The target was a cystatin domain-containing protein.

Target sequence: MSSESGLVGAWSLWNFTLSSEAKSVFAKTAGKLMGVDYTALAFATQVVAGLNYCFLCEAKVVAPGQPQFAALIYVYAPPSGEPHITEIRRINPGDN

Starting binder sequence: DEDEELIEAARRLLRILRRHPPSPEDREIFRAVIVNLIDELEERDDEVSRELYREFREMLERYQ

Predicted starting complex, target first:
Amino acid sequence: MSSESGLVGAWSLWNFTLSSEAKSVFAKTAGKLMGVDYTALAFATQVVAGLNYCFLCEAKVVAPGQPQFAALIYVYAPPSGEPHITEIRRINPGDN
Amino acid sequence: DEDEELIEAARRLLRILRRHPPSPEDREIFRAVIVNLIDELEERDDEVSRELYREFREMLERYQ
Repeated sequence: MSSESGLVGAWSLWNFTLSSEAKSVFAKTAGKLMGVDYTALAFATQVVAGLNYCFLCEAKVVAPGQPQFAALIYVYAPPSGEPHITEIRRINPGDN
Repeated sequence: DEDEELIEAARRLLRILRRHPPSPEDREIFRAVIVNLIDELEERDDEVSRELYREFREMLERYQ
């Protein structure tokens, strides 16, 4: 989880319906990635100087026989300018 | 619509977590996700939502 210096709010609860704004941010960032197809299942936000997004995603490597997995995609949406990905965290399987 | 999106997200999440249970380090993330999800499912009274609620409730117990 990343933050900018300055004013930082708490993360919101998880939302399972993407707002129009969240859909737009996702399409402009994770939706343009190559090699892995990400589908957003839920998102949370954090107020900064702008807005941080965290998208909980289903991820599918664009290659035969690859299993789907979960990932978190963090995006910073500045007050002006385009949003960009700040971190992608793949959720690894445990020993269970 | 929003009800269909919730159910679809829940079904996809359930499938992923059953197939790829998270490591102990990542369980806290999914515990928070599951808590928020079951709160939304609990507000519904259809059979699909009740089944998903029970399945996620059971999964939450395993994440303790």

All structures and binding effects described here were predicted by computation, not measured in the laboratory.

In trial 1, Ser23Ile/Asp26Glu was introduced into the starting binder, the initial parent sequence, and had no appreciable effect on predicted binding. In the binder loop, Ile23 lost the backbone hydrogen bond that Ser23 had made with target Asn92. Glu26 stayed against target Ile91 but exchanged the aspartate's salt bridge with target Arg89 for a hydrogen bond to the Asn92 backbone, possibly offsetting the losses. Neither substitution was kept.

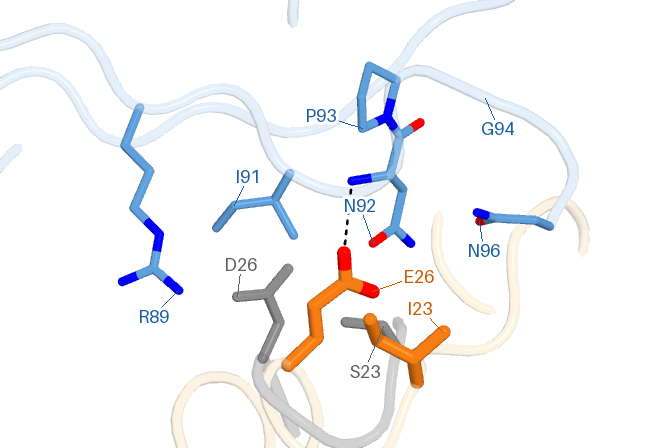
Ser23Ile/Asp26Glu, with old side chains in gray, new ones in orange and target residues, including Arg89, Ile91 and Asn92, in blue. Only one of the repeated predictions is pictured each time, with dashes for its possible hydrogen bonds; a bond that most other predictions lack is treated as absent in the text.

In trial 2, the binder acquired Arg12Gln/Leu13Gln, and the complex was predicted to be far less stable. In helix 1, Gln12 still lay against target Leu41 but could not replace the arginine's salt bridge to target Glu58. Gln13, like the leucine before it, only grazed target Leu41 and Leu56. Losing a charge pair and placing an amide beside hydrophobic residues may both have contributed.

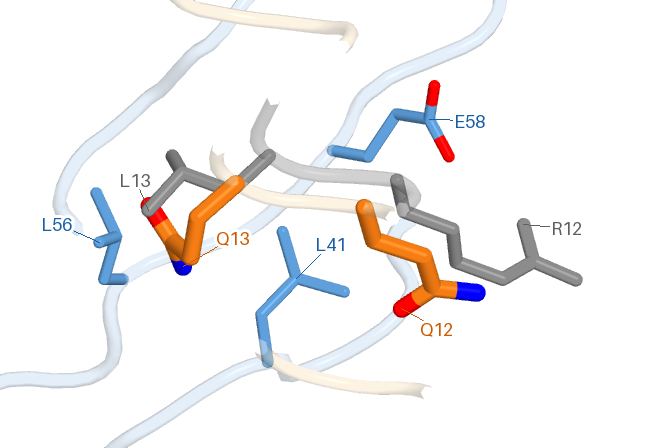
Arg12Gln/Leu13Gln with target Leu41, Leu56 and Glu58.

In trial 3, Ile16Leu/Val33Leu pushed predicted binding downward. Leu16 in helix 1 retained the contacts with target Glu58, Phe69 and Ala70 and added Gln68, while Leu33 in helix 2 met target Trp14, Phe16 and Leu56 as valine had. These contacts did not explain the decline, although elsewhere binder Ala9 parted from target Leu41 and binder Arg15 lost its hydrogen bond to target Gln68.

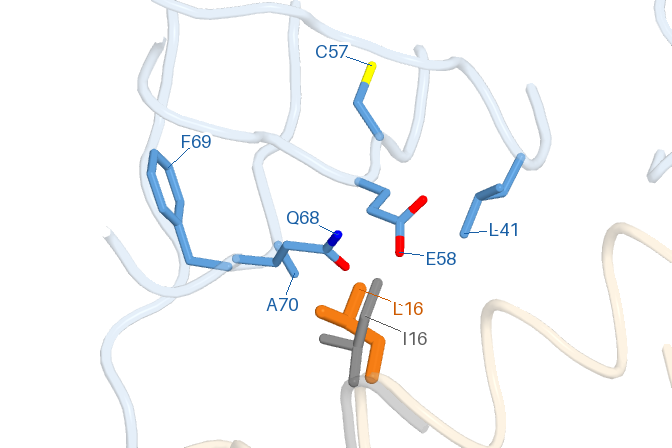
Ile16Leu with target Glu58, Gln68, Phe69 and Ala70.

As a variant of the parent sequence, His20Tyr/Ile29Trp (trial 4) was predicted to be a weaker binder. Loop residue His20 had hydrogen-bonded to the backbone of target Gln68, whereas tyrosine rested against target Pro67, Gln68 and Pro93. In helix 2, Ile29 had contacted target Leu72, and tryptophan also reached Trp14, Leu56 and Ile91. The broader contact of the two aromatic side chains thus did not amount to a better fit.

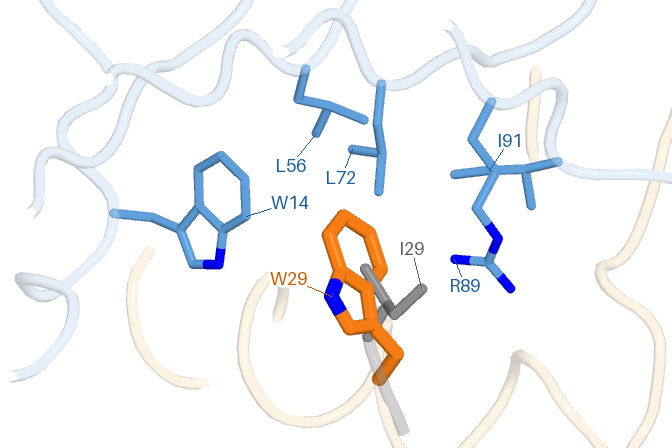
Ile29Trp with target Trp14, Leu56, Leu72 and Ile91.

Trial 5 tested His20Met/Val33Trp; modelled binding dropped sharply. Met20 gave up the hydrogen bond to target Gln68 and lay against target Phe69 and Pro93. Trp33 kept valine's hydrophobic partners and added target Ala42, but binder Glu5 lost its salt bridge to target Lys23, and binder Arg15 its hydrogen bond to Gln68. The indole may have been too bulky to fit without disturbing the rest of the interface.

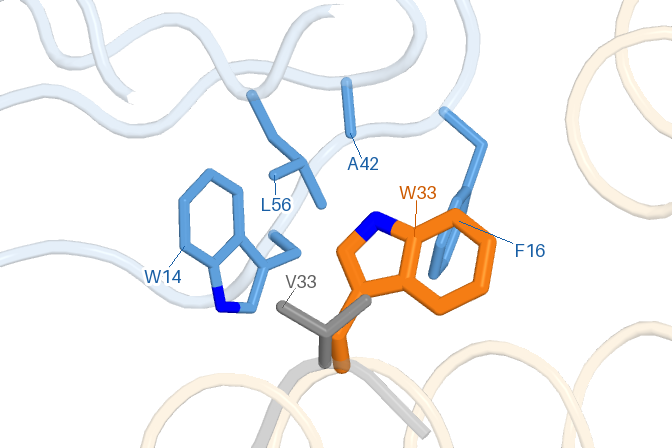
Val33Trp with target Trp14, Phe16, Ala42 and Leu56.

In trial 6, Glu5Ala/Ile29Asn left the binder's predicted hold on the target looser than that of the parent sequence. Alanine removed the salt bridge between helix 1 and target Lys23. Asn29 still touched target Leu72, but offered a polar amide where isoleucine had offered hydrocarbon. Either change could have accounted for the loss.

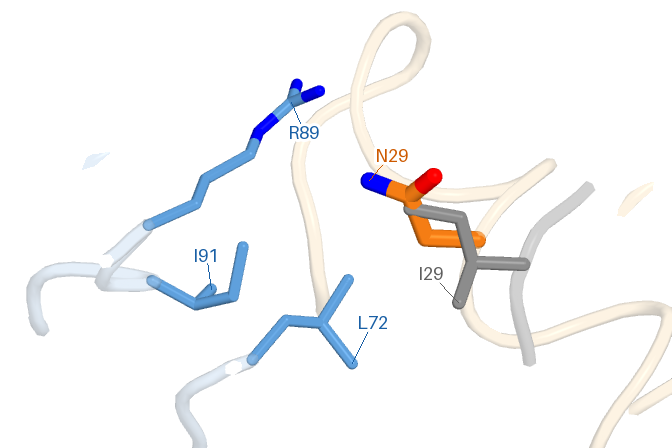
Ile29Asn with target Leu72, Arg89 and Ile91.

When introduced in trial 7, His20Gly/Leu37Trp impaired predicted binding. Gly20 formed a backbone hydrogen bond with target Gly94 in place of the histidine's bond to Gln68. Nearby contacts shifted as well: binder Arg19 took over the Gln68 backbone, and binder Ser23 released target Asn92. In helix 2, Trp37 contacted only target Phe16, as leucine had. A more flexible loop or unproductive bulk at position 37 may have been responsible.

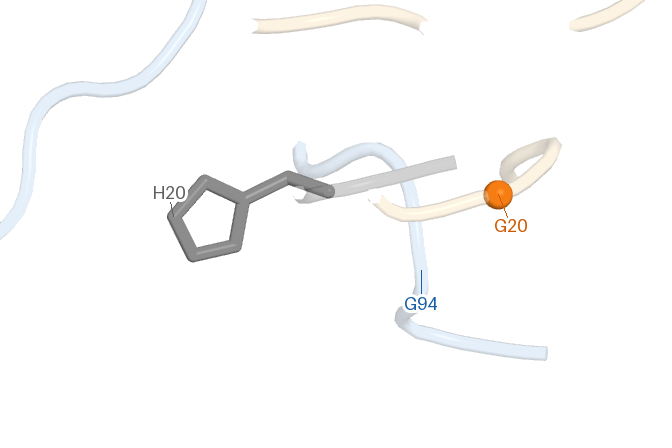
His20Gly near target Gly94, with the old binder superimposed on the new pose.

With Val33Leu/Glu40Gln in trial 8, the complex was predicted to be more stable. Leu33 occupied the same patch of target Trp14, Phe16 and Leu56 as valine. Farther along helix 2, Glu40 had scarcely reached the target, whereas Gln40 lay against target Phe16 and hydrogen-bonded to its backbone and to target Asn15. An amide can donate hydrogen bonds that a carboxylate cannot, which offered a plausible explanation, although neither substitution was tested alone. Both were carried forward into the parent sequence.

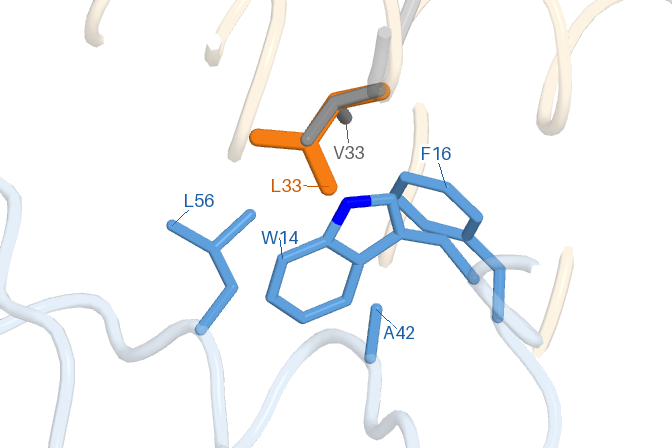
Val33Leu with target Trp14, Phe16, Ala42 and Leu56.

In trial 9, Leu13Phe/Arg19Glu pushed computed binding upward. Binder Leu13 in helix 1 had contacted target Phe16 in the parent sequence, and phenylalanine extended to target Leu56 as well, suggesting fuller coverage of the hydrophobic patch. Binder Leu6 also came against Phe16. Position 19 made no persistent contact before or after, but an effect of its charge reversal could not be excluded. Both substitutions joined the parent sequence.

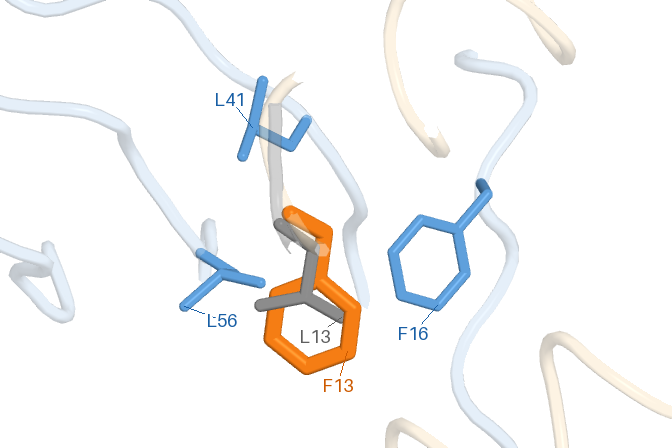
Binder Leu13Phe with target Phe16, Leu41 and Leu56.

As a variant of this new parent sequence, Asn36Ser/Glu43Arg (trial 10) was predicted to bind about equally well. Asn36 in helix 2 had contacted target Leu13 and Trp14 and hydrogen-bonded to the Trp14 backbone. The shorter serine kept only the packing against Trp14, so the other interactions appeared to be dispensable. Neither residue at binder position 43 engaged the target consistently, and the pair was not adopted.

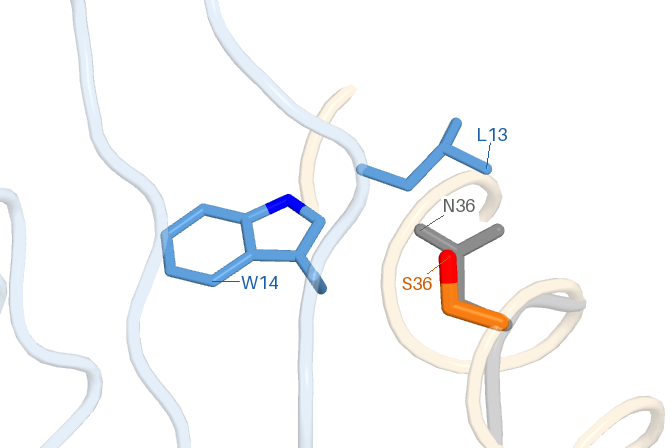
Asn36Ser with target Leu13 and Trp14.

Trial 11 tested Pro21Ile/Leu33Glu; binding fell steeply in the model. Ile21 preserved the loop's backbone hydrogen bond with target Gly94. Glu33 remained against target Trp14 and Phe16 but lost Leu56, and binder Gln40 no longer packed against target Asn15 and Phe16. Burying a carboxylate among nonpolar side chains was a likely cost, although removing the loop proline may also have mattered.

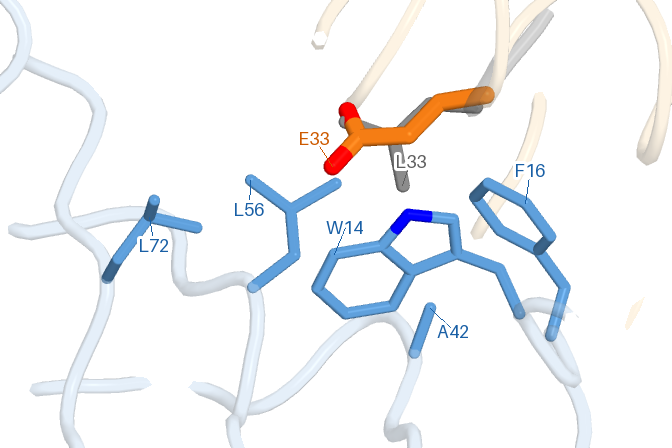
Leu33Glu with target Trp14, Phe16 and Leu56.

In trial 12, Asn36Ser/Arg62Asp left the predicted hold on the target about as it was. Ser36 again touched target Trp14 without the asparagine's hydrogen bond or its contact with target Leu13. Position 62 in helix 3 had no lasting contact with either charge, consistent with the neutral result. The parent sequence was retained.

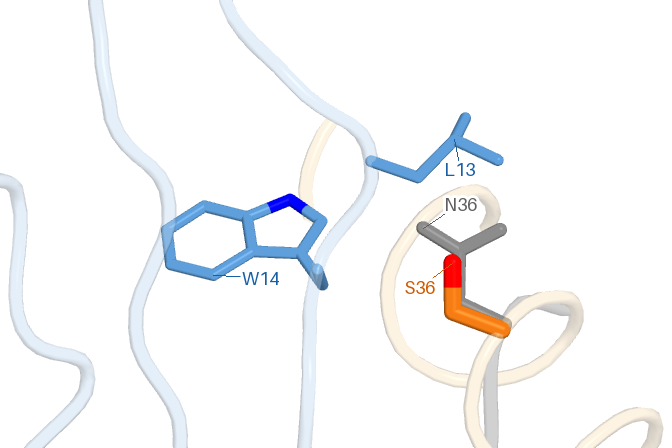
Asn36Ser beside target Leu13 and Trp14.

Introducing His20Ser/Asn36Ser in trial 13 had essentially no effect on predicted binding. Ser20 only brushed target Gln68 and Pro93, and Ser36 behaved as before. The hydrogen bonds to the backbones of target Gln68 and Trp14 were therefore lost together at no evident cost, perhaps because water could satisfy those groups about as well. Neither serine was carried forward.

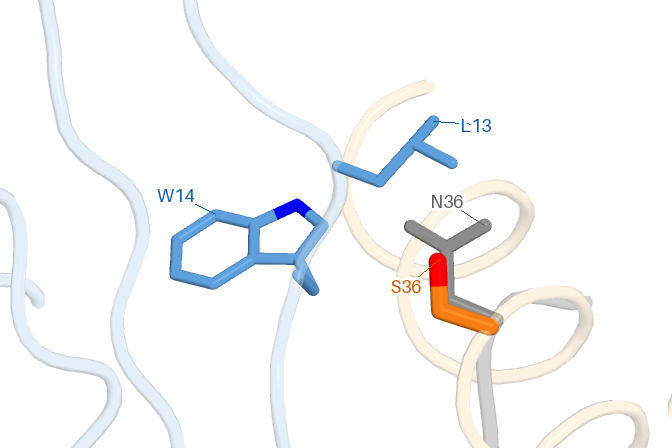
Target Leu13 and Trp14 next to the binder's Asn36Ser substitution.

When the binder acquired Ile16Leu/Leu37Ala in trial 14, the complex was predicted to be about as stable as before. Leu16 kept target Glu58 and Ala70 and added Phe69. Ala37 still reached target Phe16, which also gained a contact from binder Ala9, so a large side chain seemed unnecessary at position 37 in this background. The parent sequence stayed unchanged.

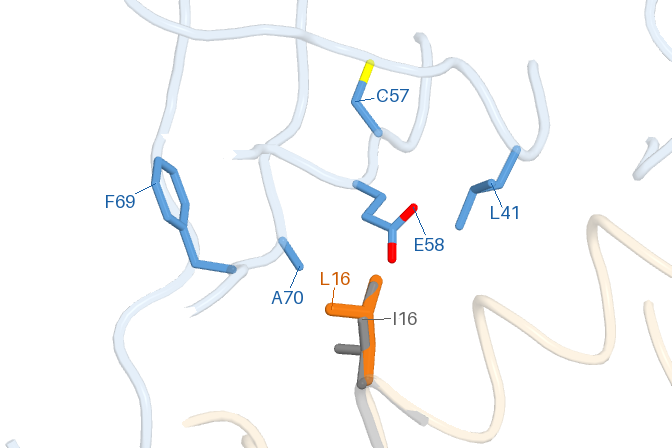
Ile16Leu with target Glu58, Phe69 and Ala70.

In trial 15, Ser23Gln/Ile29Ala moved predicted binding downward. Gln23 lost the backbone hydrogen bond with target Asn92, although binder His20 picked up contacts with that residue. Ile29 had lightly touched target Trp14, Leu72 and Arg89, whereas alanine made no sustained contact. Rearrangement of the loop or reduced hydrophobic cover could have underlain the decline.

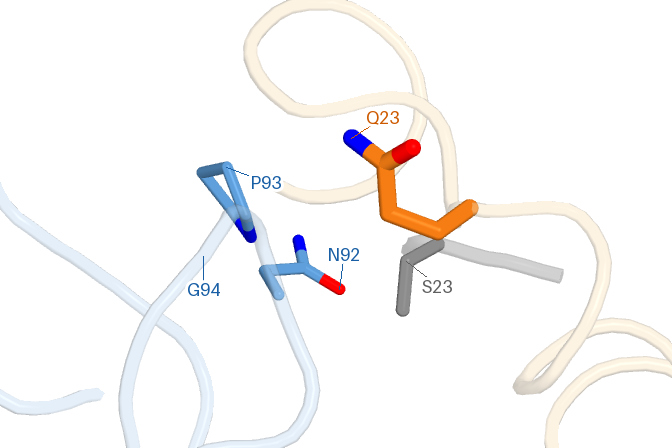
Ser23Gln with target Asn92, Pro93 and Gly94.

Relative to the parent sequence, Glu5Ser/Asn36Gly (trial 16) was a weaker binder in the prediction. Ser5 lost the salt bridge to target Lys23, and Gly36 retained only a glancing contact with target Trp14. The result agreed with trial 6 in suggesting a role for the Glu5 charge, but glycine may also have destabilized helix 2.

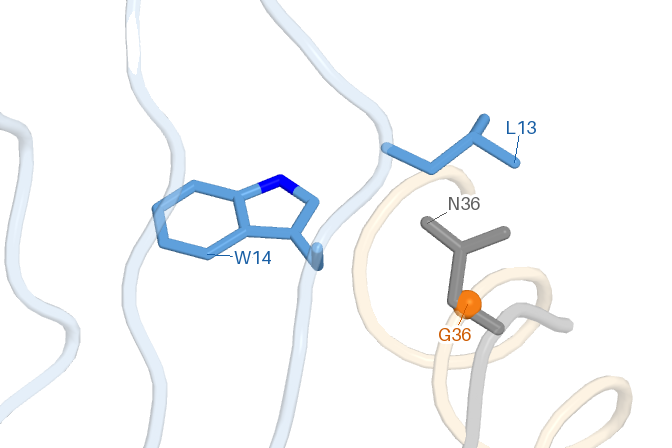
Asn36Gly with target Leu13 and Trp14.

Trial 17 tested His20Leu/Leu33Tyr; computed binding dropped greatly. Leu20 lost the hydrogen bond to target Gln68, while Tyr33 contacted target Trp14, Phe16 and Leu56 just as leucine had. Because loss of that bond had been tolerated in trial 13, the size and hydroxyl group of tyrosine were plausible liabilities, although a penalty specific to Leu20 remained possible.

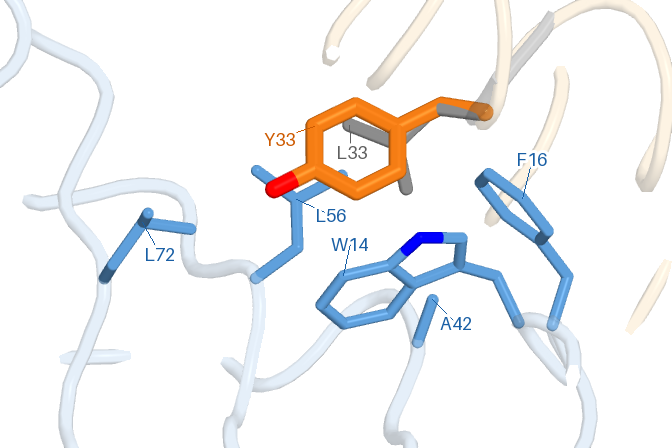
Leu33Tyr with target Trp14, Phe16 and Leu56.

In trial 18, Arg12Lys/Leu37Pro left the predicted hold on the target far looser. Arg12 had contacted target Leu41 and paired with Glu58, and Leu37 had rested on target Phe16. The variant could not be placed reliably on the target, so its contacts were unknown. Lysine preserved the charge, whereas proline, lacking a backbone amide hydrogen, may have disrupted helix 2.

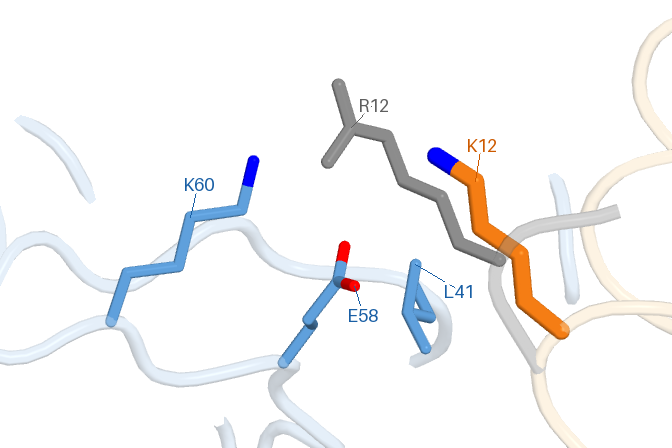
Arg12Lys with target Leu41, Glu58 and Lys60.

When introduced in trial 19, Arg15Gln/Asn36Glu impaired modelled binding. In helix 1, Gln15 lost both the arginine's salt bridge to target Glu58 and its hydrogen bond to target Gln68. Glu36 stayed against target Leu13 and Trp14 but made no hydrogen bond to the Trp14 backbone. Since serine had shed that bond harmlessly, the missing Arg15 interactions or the new charge at position 36 were likelier causes.

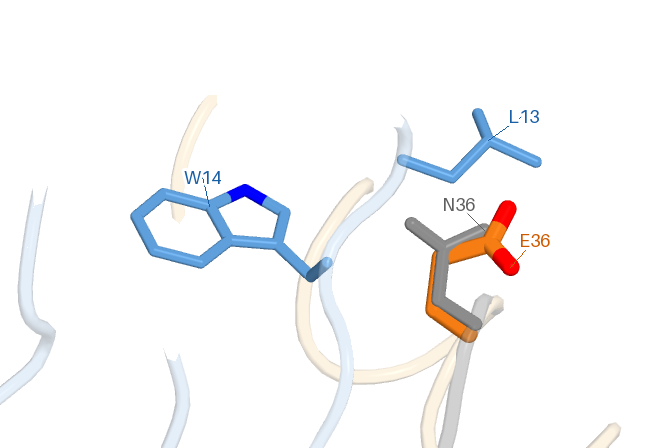
Asn36Glu with target Leu13 and Trp14.

The best design overall was that of trial 9, which carried Leu13Phe/Arg19Glu/Val33Leu/Glu40Gln. It was predicted to bind far better than the starting binder, and its interface was modelled with confidence.

Final binder sequence: DEDEELIEAARRFLRILREHPPSPEDREIFRALIVNLIDQLEERDDEVSRELYREFREMLERYQ

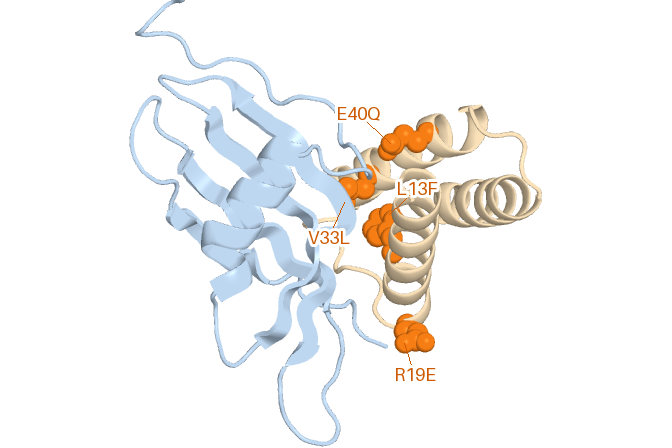
The final complex, with the target in pale blue, the binder in pale orange and side chains that differ from the start as orange spheres.

Taken together, the predictions favored a binder that covered target Trp14, Phe16 and Leu56 with suitably sized hydrophobic side chains, namely phenylalanine at position 13 and leucine at 33, and that offered target Asn15 and the Phe16 backbone a neutral amide at 40. Around this patch they favored complementary charges, with binder Glu5 facing target Lys23 and binder Arg12 and Arg15 facing target Glu58. The best design also kept an aliphatic residue at 29 and loop backbone hydrogen bonds to target Asn92 and Gly94. Serine was tolerated at binder positions 20 and 36, as was alanine at 37.

Because substitutions were tested in pairs, these individual preferences remained inferences. With that limit, the predictions argued most strongly against large aromatic or acidic residues at binder position 33, glutamines at 12 and 13 together, and proline within helix 2. They also disfavored removing the charge at 5 or 15 and replacing Ile29 with a much larger, smaller or more polar residue.